Antibody Fv variants against a bacterial LysR family transcriptional regulator

Target sequence: MKIIQLEYFLAIVKYNSFTKAAQFLHISQPSLTATIKKMEADLGYDLFTRSTKDIKITEKGIQFYRYASELVQQYRSTMEKMYDLSVTSEPRIKIGTLESTNQWIANLIRKHHSDYPEQQYRSTMEKMYD

Starting Fv (heavy chain H: and light chain L:, each numbered sequentially): VH: QVQLQESGAEVMKPGASVKISCKATGYIFTWSFMEWVKQRPGHGLEWIGEIHPGRQFPYYNEKFKGKATFTADTSSNTAYMQLSSLTSEDSAVYYCARDYNGDIYWGQGTTLTVSS VL: DIELTQSPATLSVTPGDSVSLSCRASQSNVFAFHWYQQKSHESPRLLIKYASKLLSGIPSRFSGSGSGTDFTLSINSVETEDFGMYFCQQDYPLPVTFGGGTKLEIK

Predicted structure:
């Protein structure tokens, strides 16, 4: 189970719509549906009811939502703290330094890779310390 | 330290438009939603909607579609809410707010007075 | 939309009393339920997340309970700094909705 799969699930719940969630996530609706089906197969239970056109979360889906929401929140908070160690209290982004170039690249990558910073963070940190 | 600094109080005439700003510091502006909330005396709190600055994805409470427009400037870490076609019903305190580290942080509020 | 109905609208008490504030949801599909305190001329302050999780820095005299449609905020032995407005909130599903508030005032 990856954090991105949890974030996909949370977006569907938030918007009560696979279509709107896919728009928010910048992915195709079939890709989103396939991700959810894989999660349910791996869990051994359904998160949403299959027999209706309206989205209906299952009882286990509601409990899963609360765990997923807490885990994703903690993941994002932790990533922000780890990122801040490299950029906020040091003059590494001041004009005329090598670190300011790396910060510019990190910001560009972040904009292209959305709110799921795991790969962006890891890649950016590797560049900044190599 | 997370801080949300809103623009100052506004006095406007009916039919005008106003743009309220919310400058964010102390966190990564593009990584989570910015919420907008209206508070009138006797009416409590109303959720206007939200914007995701990194995805530039606004979402509005149906009650405020056509009234409110959200934008976010990622170069200045500032969210904006424009209110159009102002009426006396729009007189309220407007908050921006954001989740961070298990808590929620609020701007100080922007008082809007619409009078003829 | 999920309507949240708070009762009573006003609760007059003496410091040291224990009180309970009620919030009822119009539907049982509330995924996340929270309690806020707001003092005069201040921004709201989050007290409790997910019906019962007390935030760090909030006094232990505050507690929350409930599920489904019925939620309760309890204050054990009210202190003078506790007077003010209390709001319930739900988020997910959208739209986010708030209760009308309960004013806790000194008798």
């Amino acid at each position: 189970m990856k954090i991105i799969q949890l974030e996909y699930f949370l977006a569907i719940v938030k918007y009560n719509s696979f279509t709107k969630a896919a728009q928010f996530l910048h992915i195709s609706q079939p890709s989103l549906t396939a991700t959810i089906k894989k999660m349910e197969a791996d869990l051994g239970y359904d998160l949403f009811t299959r027999s209706t056109k309206d989205i209906k979360i299952t009882e286990k889906g509601i409990q899963f939502y609360r765990y997923a929401s807490e885990l994703v929140q903690q993941y994002r908070s932790t990533m922000e703290k780890m990122y801040d160690l490299s950029v906020t209290s040091e003059p590494r982004i001041k004009i005329g330094t090598l670190e300011s170039t790396n910060q510019w690249i990190a910001n560009l990558i972040r904009k292209h890779h959305s709110d799921y910073p795991e790969q962006q963070y890891r890649s950016t940190m590797e560049k900044m310390y190599d | 330290q997370v801080q949300l600094q809103e623009s100052g109080a506004e006095v406007m005439k009916p039919g005008a438009s106003v743009k309220i700003s919310c400058k964010a510091t102390g966190y990564i502006f593009t990584w989570s939603f910015m919420e907008w909330v209206k508070q009138r005396p006797g009416h409590g709190l109303e959720w206007i909607g939200e914007i995701h600055p990194g995805r530039q994805f606004p979402y509005y409470n149906e009650k405020f579609k056509g009234k409110a427009t959200f934008t976010a400037d990622t170069s200045s870490n500032t969210a904006y809410m424009q209110l159009s076609s102002l009426t006396s019903e729009d007189s309220a305190v407007y908050y921006c707010a954001r989740d961070y580290n298990g808590d929620i942080y609020w701007g100080q509020g922007t008082t809007l007075t619409v009078s003829s | 939309d999920i309507e949240l109905t708070q009762s009573p609208a006003t609760l007059s008490v003496t410091p040291g009393d224990s009180v309970s504030l009620s919030c009822r949801a119009s539907q049982s599909n509330v995924f996340a339920f929270h309690w806020y305190q707001q003092k005069s001329h201040e921004s709201p302050r989050l007290l409790i997340k997910y019906a019962s999780k007390l935030l760090s820095g909030i006094p232990s005299r505050f507690s929350g309970s409930g599920s489904g449609t019925d939620f309760t905020l309890s204050i054990n032995s009210v202190e003078t700094e506790d007077f003010g407005m209390y709001f319930c909130q739900q988020d997910y599903p959208l739209p986010v909705t708030f209760g009308g508030g309960t004013k806790l005032e000194i008798k």

All structures and outcomes below are model predictions, and none has been checked at the bench.

1. As a variant of the starting sequence, H:F57→M is predicted to be a weaker binder. In CDR-H2, the phenyl ring lies against target Y15, K20, Q23 and F24. Methionine keeps only Q23 and F24, and the pose shifts. A flexible chain probably covers this partly aromatic patch less well than a flat ring.

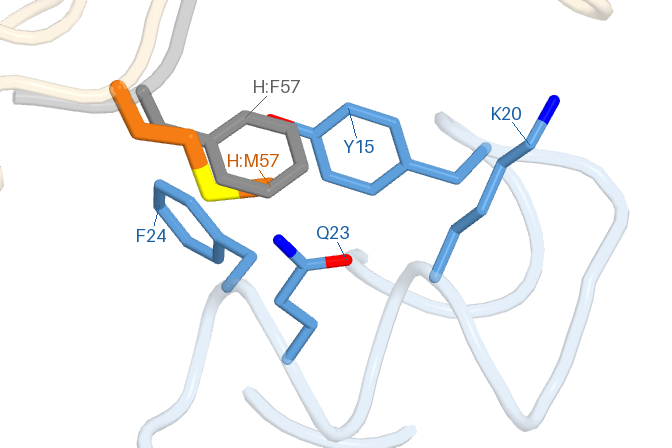
H:F57→M beside target Y15, K20, Q23 and F24, with the old side chain gray, the new one orange and target residues blue. Here and below, any dashes link polar atoms that lie close in one sampled model; the text goes by what most predictions agree on, which may be fewer bonds.

2. Relative to the parent sequence, H:R55→A strengthens the predicted association. This CDR-H2 arginine hydrogen-bonds to the backbone of target F24 and L25 and rests against both and H26. Alanine keeps the F24 contact and bonds to target H26 through its own backbone. The arginine's bonds may not repay the cost of ordering a long, charged side chain. H:A55 is carried forward.

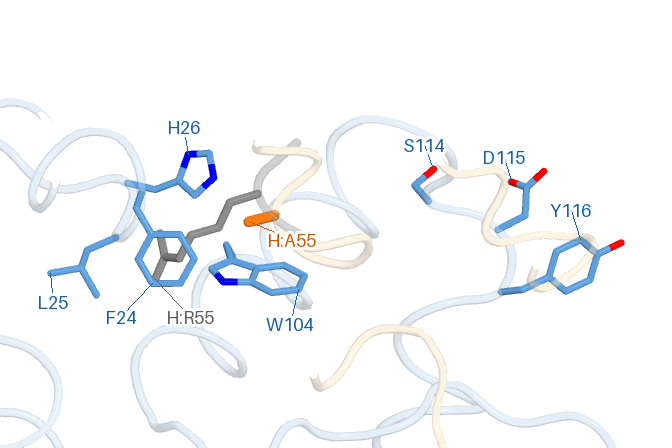
H:R55→A with target F24, L25 and H26.

3. Much weaker binding is computed for H:I28→T + H:W31→L, both in CDR-H1. Threonine adds a hydrogen bond to target E80, where the parent's isoleucine now has no stable contact. Leucine gives up the tryptophan's contacts with target M79 and E80 and meets W104 instead. The pose moves, and H:Y100 also loses E80. Removing the broad indole is a plausible cause, but this pair cannot separate the two effects.

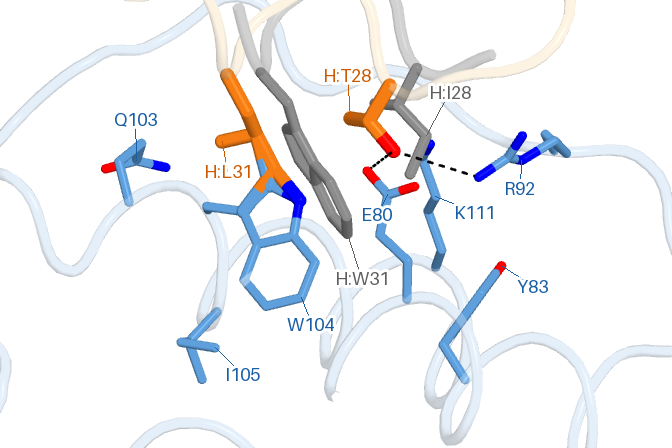
H:I28→T + H:W31→L with target E80, Y83 and W104.

4. The predicted verdict on H:F33→G + H:F57→L is strongly detrimental. H:F33 in CDR-H1 sits against target K14 and F24, while H:F57 covers Y15, Q23 and F24. The variant cannot be placed reliably, so its contacts are unknown. Losing both rings around target F24 may strip too much from that patch.

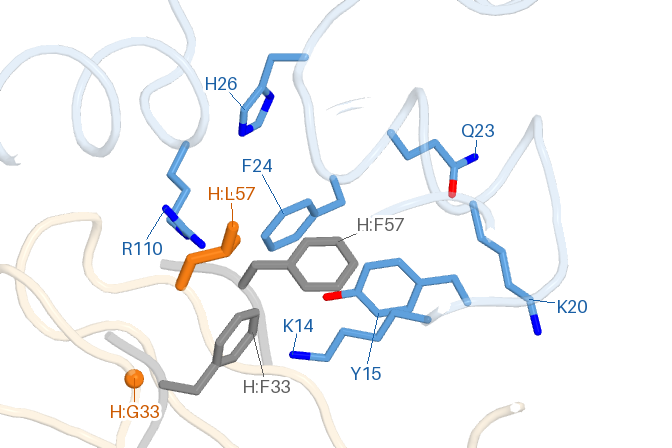
H:F33→G + H:F57→L with target K14, Y15, Q23 and F24.

5. On its own, H:I28→T is expected to give a weaker binder than the parent sequence. Threonine contacts target E80 with both side-chain and backbone hydrogen bonds, and L:Y50 picks up target R66. These gains do not explain the decline, which is nonetheless smaller than in variant 3.

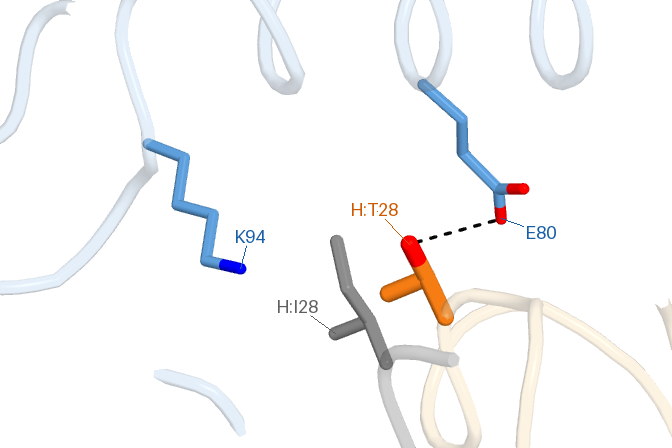
H:I28→T with target E80 and K94.

6. H:W31→N weakens the modelled association. Tryptophan lies across target M79 and E80, whereas asparagine only grazes E80. With the position isolated, the likely lesson is that this helix surface needs a large, mostly nonpolar partner.

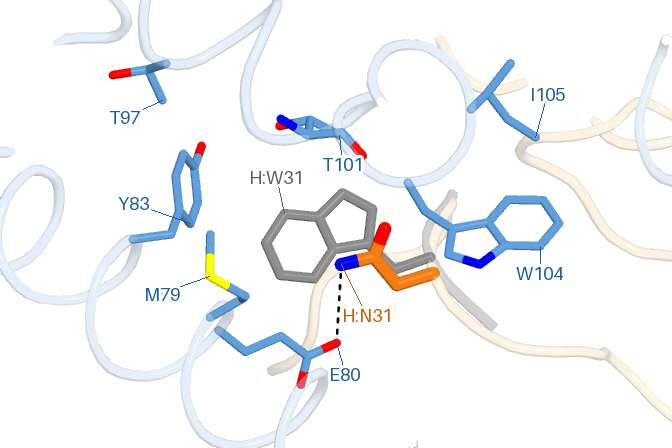
H:W31→N with target M79, E80 and Y83.

7. For H:G54→Y + H:F57→L, the computed result is far weaker binding. The CDR-H2 glycine has no lasting target contact, and the variant yields no trustworthy pose. Tyrosine could crowd or reshape the loop, while leucine again removes the ring beside target Y15, Q23 and F24. Neither can be singled out.

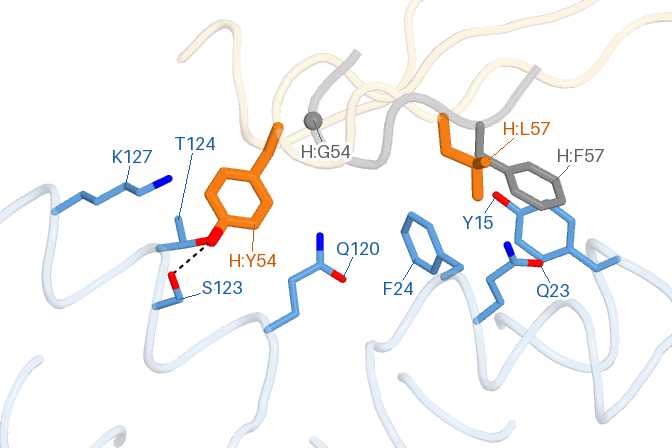
H:G54→Y + H:F57→L with target Y15, Q23 and F24.

8. The H:D99→N + L:P93→I variant is predicted to be beneficial. Neither original residue, in CDR-H3 and CDR-L3 respectively, touches the target consistently. The asparagine still does not, and the isoleucine just brushes target V13, K14 and N16. However, the pose shifts: H:Y100 now rests on target R76 and hydrogen-bonds to its backbone, and H:N101 meets target Q73. The benefit may be indirect, with the loops settling differently once a charge and a rigid proline are gone. Both replacements join the parent sequence.

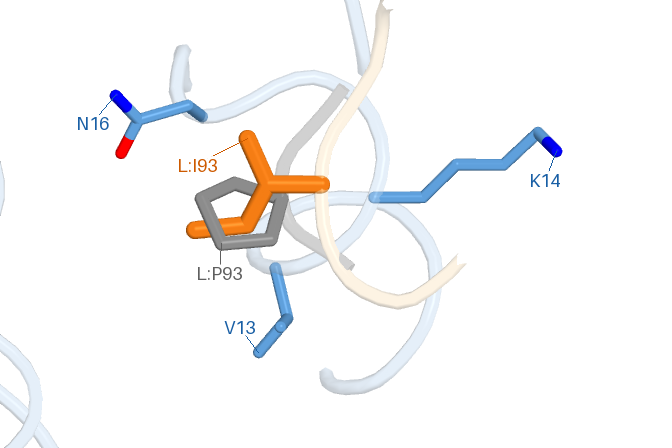
L:P93→I with target V13, K14 and N16.

9. As a variant of that parent sequence, H:Y100→N is a stronger predicted binder. The CDR-H3 tyrosine contacts target R76 and E80 and bonds to the R76 backbone. Asparagine nestles against target Q73 and R76, hydrogen-bonding to the Q73 backbone and to S77. A compact amide seems to suit this polar stretch of helix. As the pose adjusts, H:I28 regains target E80 and H:W31 adds R76, although L:N29 loses target I62 and L:Y50 loses Q73. H:N100 is kept.

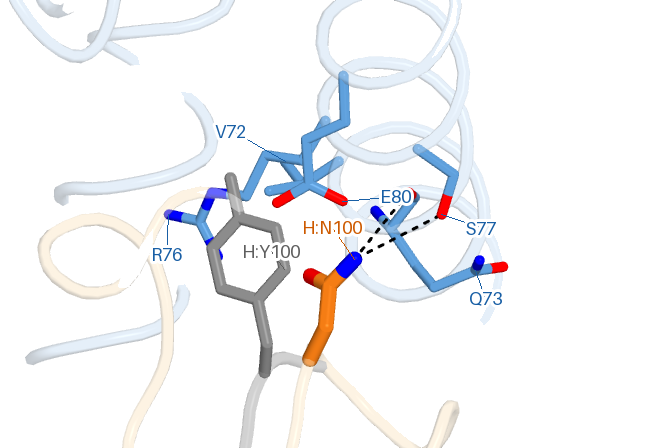
H:Y100→N with target Q73, R76, S77 and E80.

10. Relative to the parent sequence, H:Y27→R + H:D103→S weakens the predicted association. The CDR-H1 tyrosine hardly reaches target E80, while arginine makes a backbone hydrogen bond to it and contacts Y83. In CDR-H3, serine touches target Q73 just as aspartate does. H:W31 gains a backbone bond to target R76, and H:N100 loses its bond to S77. These mixed changes offer no clear explanation.

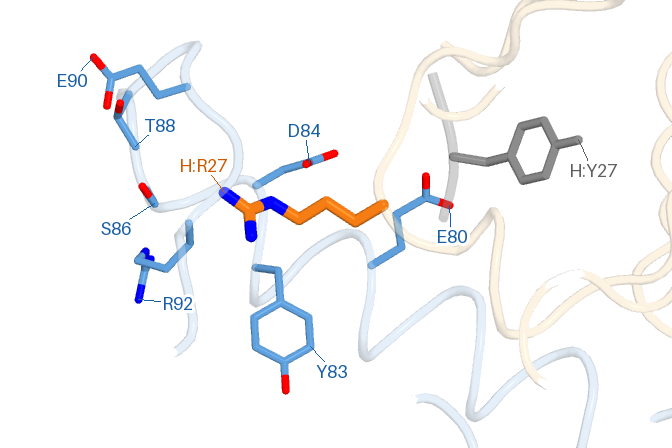
H:Y27→R with target E80 and Y83.

11. Essentially unaltered binding is computed for L:A32→M. Methionine turns a glancing CDR-L1 contact with target Y65 into proper packing, while H:N100 loses its bond to target S77. The two may offset each other, or both may matter little. The parent sequence keeps alanine.

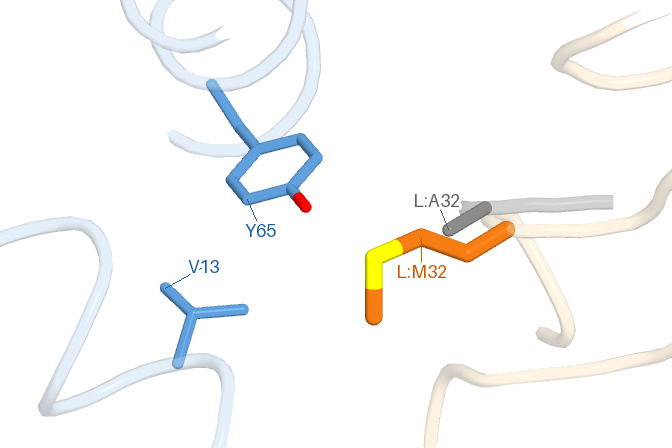
L:A32→M with target V13 and Y65.

12. The modelled verdict on H:D103→H is inconsequential. Histidine keeps the contact with target Q73 and adds a hydrogen bond to it. That bond may merely replace one to water, and the negative charge appears dispensable. Aspartate stays.

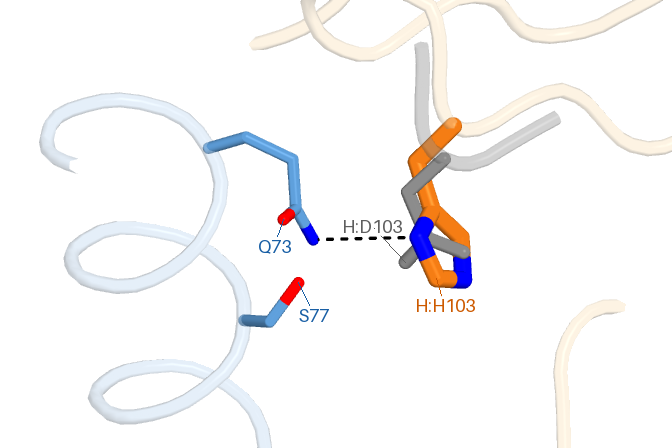
H:D103→H with target Q73 and S77.

13. H:W31→S + H:A55→T is predicted to be a weaker binder. Tryptophan by now spans target R76, M79, E80 and Y83, and serine offers only a backbone hydrogen bond to R76. Threonine preserves alanine's interactions and adds packing against target H26, while H:N100 loses its bond to S77. Given variant 6, the missing indole is the likelier cause, though threonine is not tried alone.

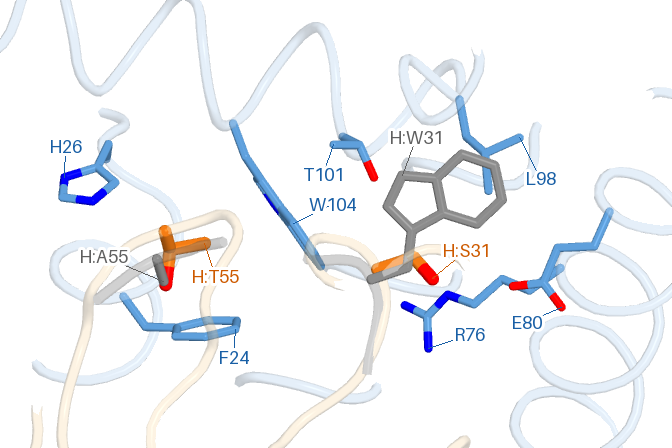
H:W31→S + H:A55→T with target F24, H26, R76 and E80.

14. L:F31→N leaves the predicted association about the same. This CDR-L1 phenylalanine contacts target I57, I62 and Y65, with a backbone bond to R66. Asparagine keeps Y65 and bonds to the I62 backbone. In the shifted pose, H:W31 reaches target Y121, L:Y92 meets Y65, and L:L94 forms a backbone-to-backbone bond with target K14. These gains may compensate for the lost ring. The parent sequence is unchanged.

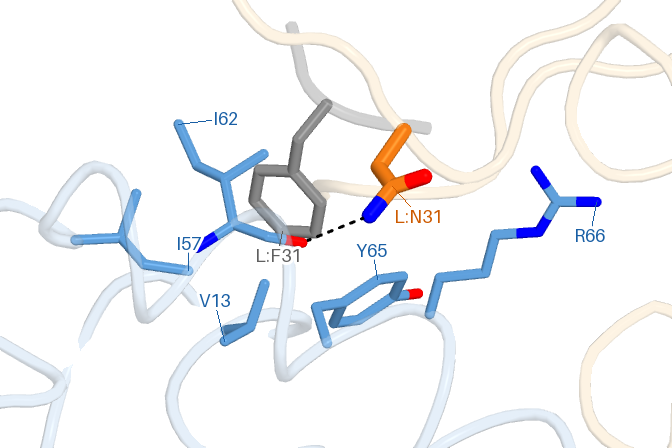
L:F31→N with target I57, I62, Y65 and R66.

15. Weaker binding is computed for H:Y27→F + H:G54→M. Phenylalanine, like tyrosine, only skims target E80. Methionine reaches target I105 and I109, the pose moves, H:W31 gains a backbone bond to target R76, and H:N101 meets V72. The added contacts do not account for the loss. As in variant 7, the loop may prefer glycine, but neither variant isolates it.

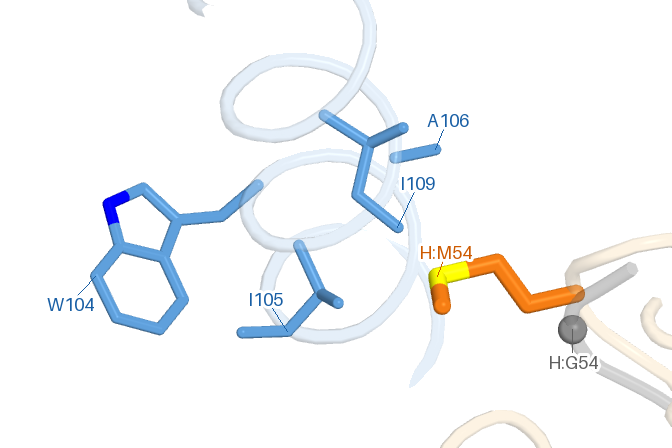
H:G54→M with target I105 and I109.

The best design is the one from variant 9, carrying H:R55→A + H:D99→N + H:Y100→N + L:P93→I. It is predicted to bind far better than the start, with a confidently modelled interface.

Its sequence: VH: QVQLQESGAEVMKPGASVKISCKATGYIFTWSFMEWVKQRPGHGLEWIGEIHPGAQFPYYNEKFKGKATFTADTSSNTAYMQLSSLTSEDSAVYYCARNNNGDIYWGQGTTLTVSS VL: DIELTQSPATLSVTPGDSVSLSCRASQSNVFAFHWYQQKSHESPRLLIKYASKLLSGIPSRFSGSGSGTDFTLSINSVETEDFGMYFCQQDYILPVTFGGGTKLEIK

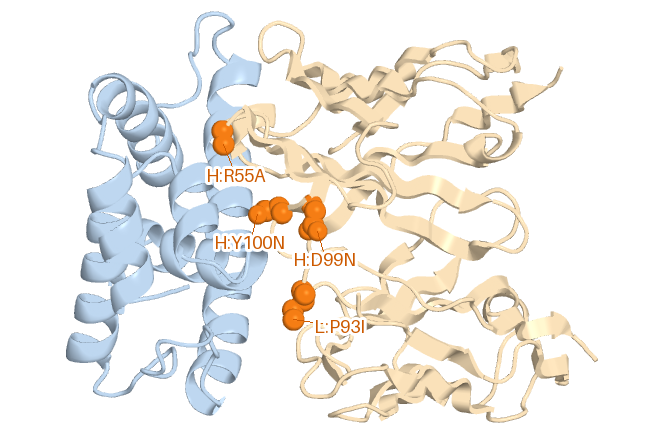
The whole final complex, with the target pale blue, the binder pale orange and side chains that differ from the start as orange spheres.

For this target, the predictions favor large aromatic side chains at two places: H:F57 against target Y15, Q23 and F24, and H:W31 across target R76, M79, E80 and Y83. They prefer small alanine to arginine at H:55, beside target F24 and H26, and a short amide to tyrosine at H:100, facing target Q73, R76 and S77. H:N99 and L:I93 are favored as a pair.

H:F33 and H:H52 also flank target F24, and salt bridges link H:E50 to target K14, and L:K49 and L:K53 to target E70, though none of these is varied alone. L:31, L:32 and H:103 each tolerate quite different chemistry.

The predictions argue against giving up the rings at H:31 and H:57, against threonine at H:28 and, more tentatively, against bulk at H:54. An extra hydrogen bond or contact is not by itself enough to improve predicted binding.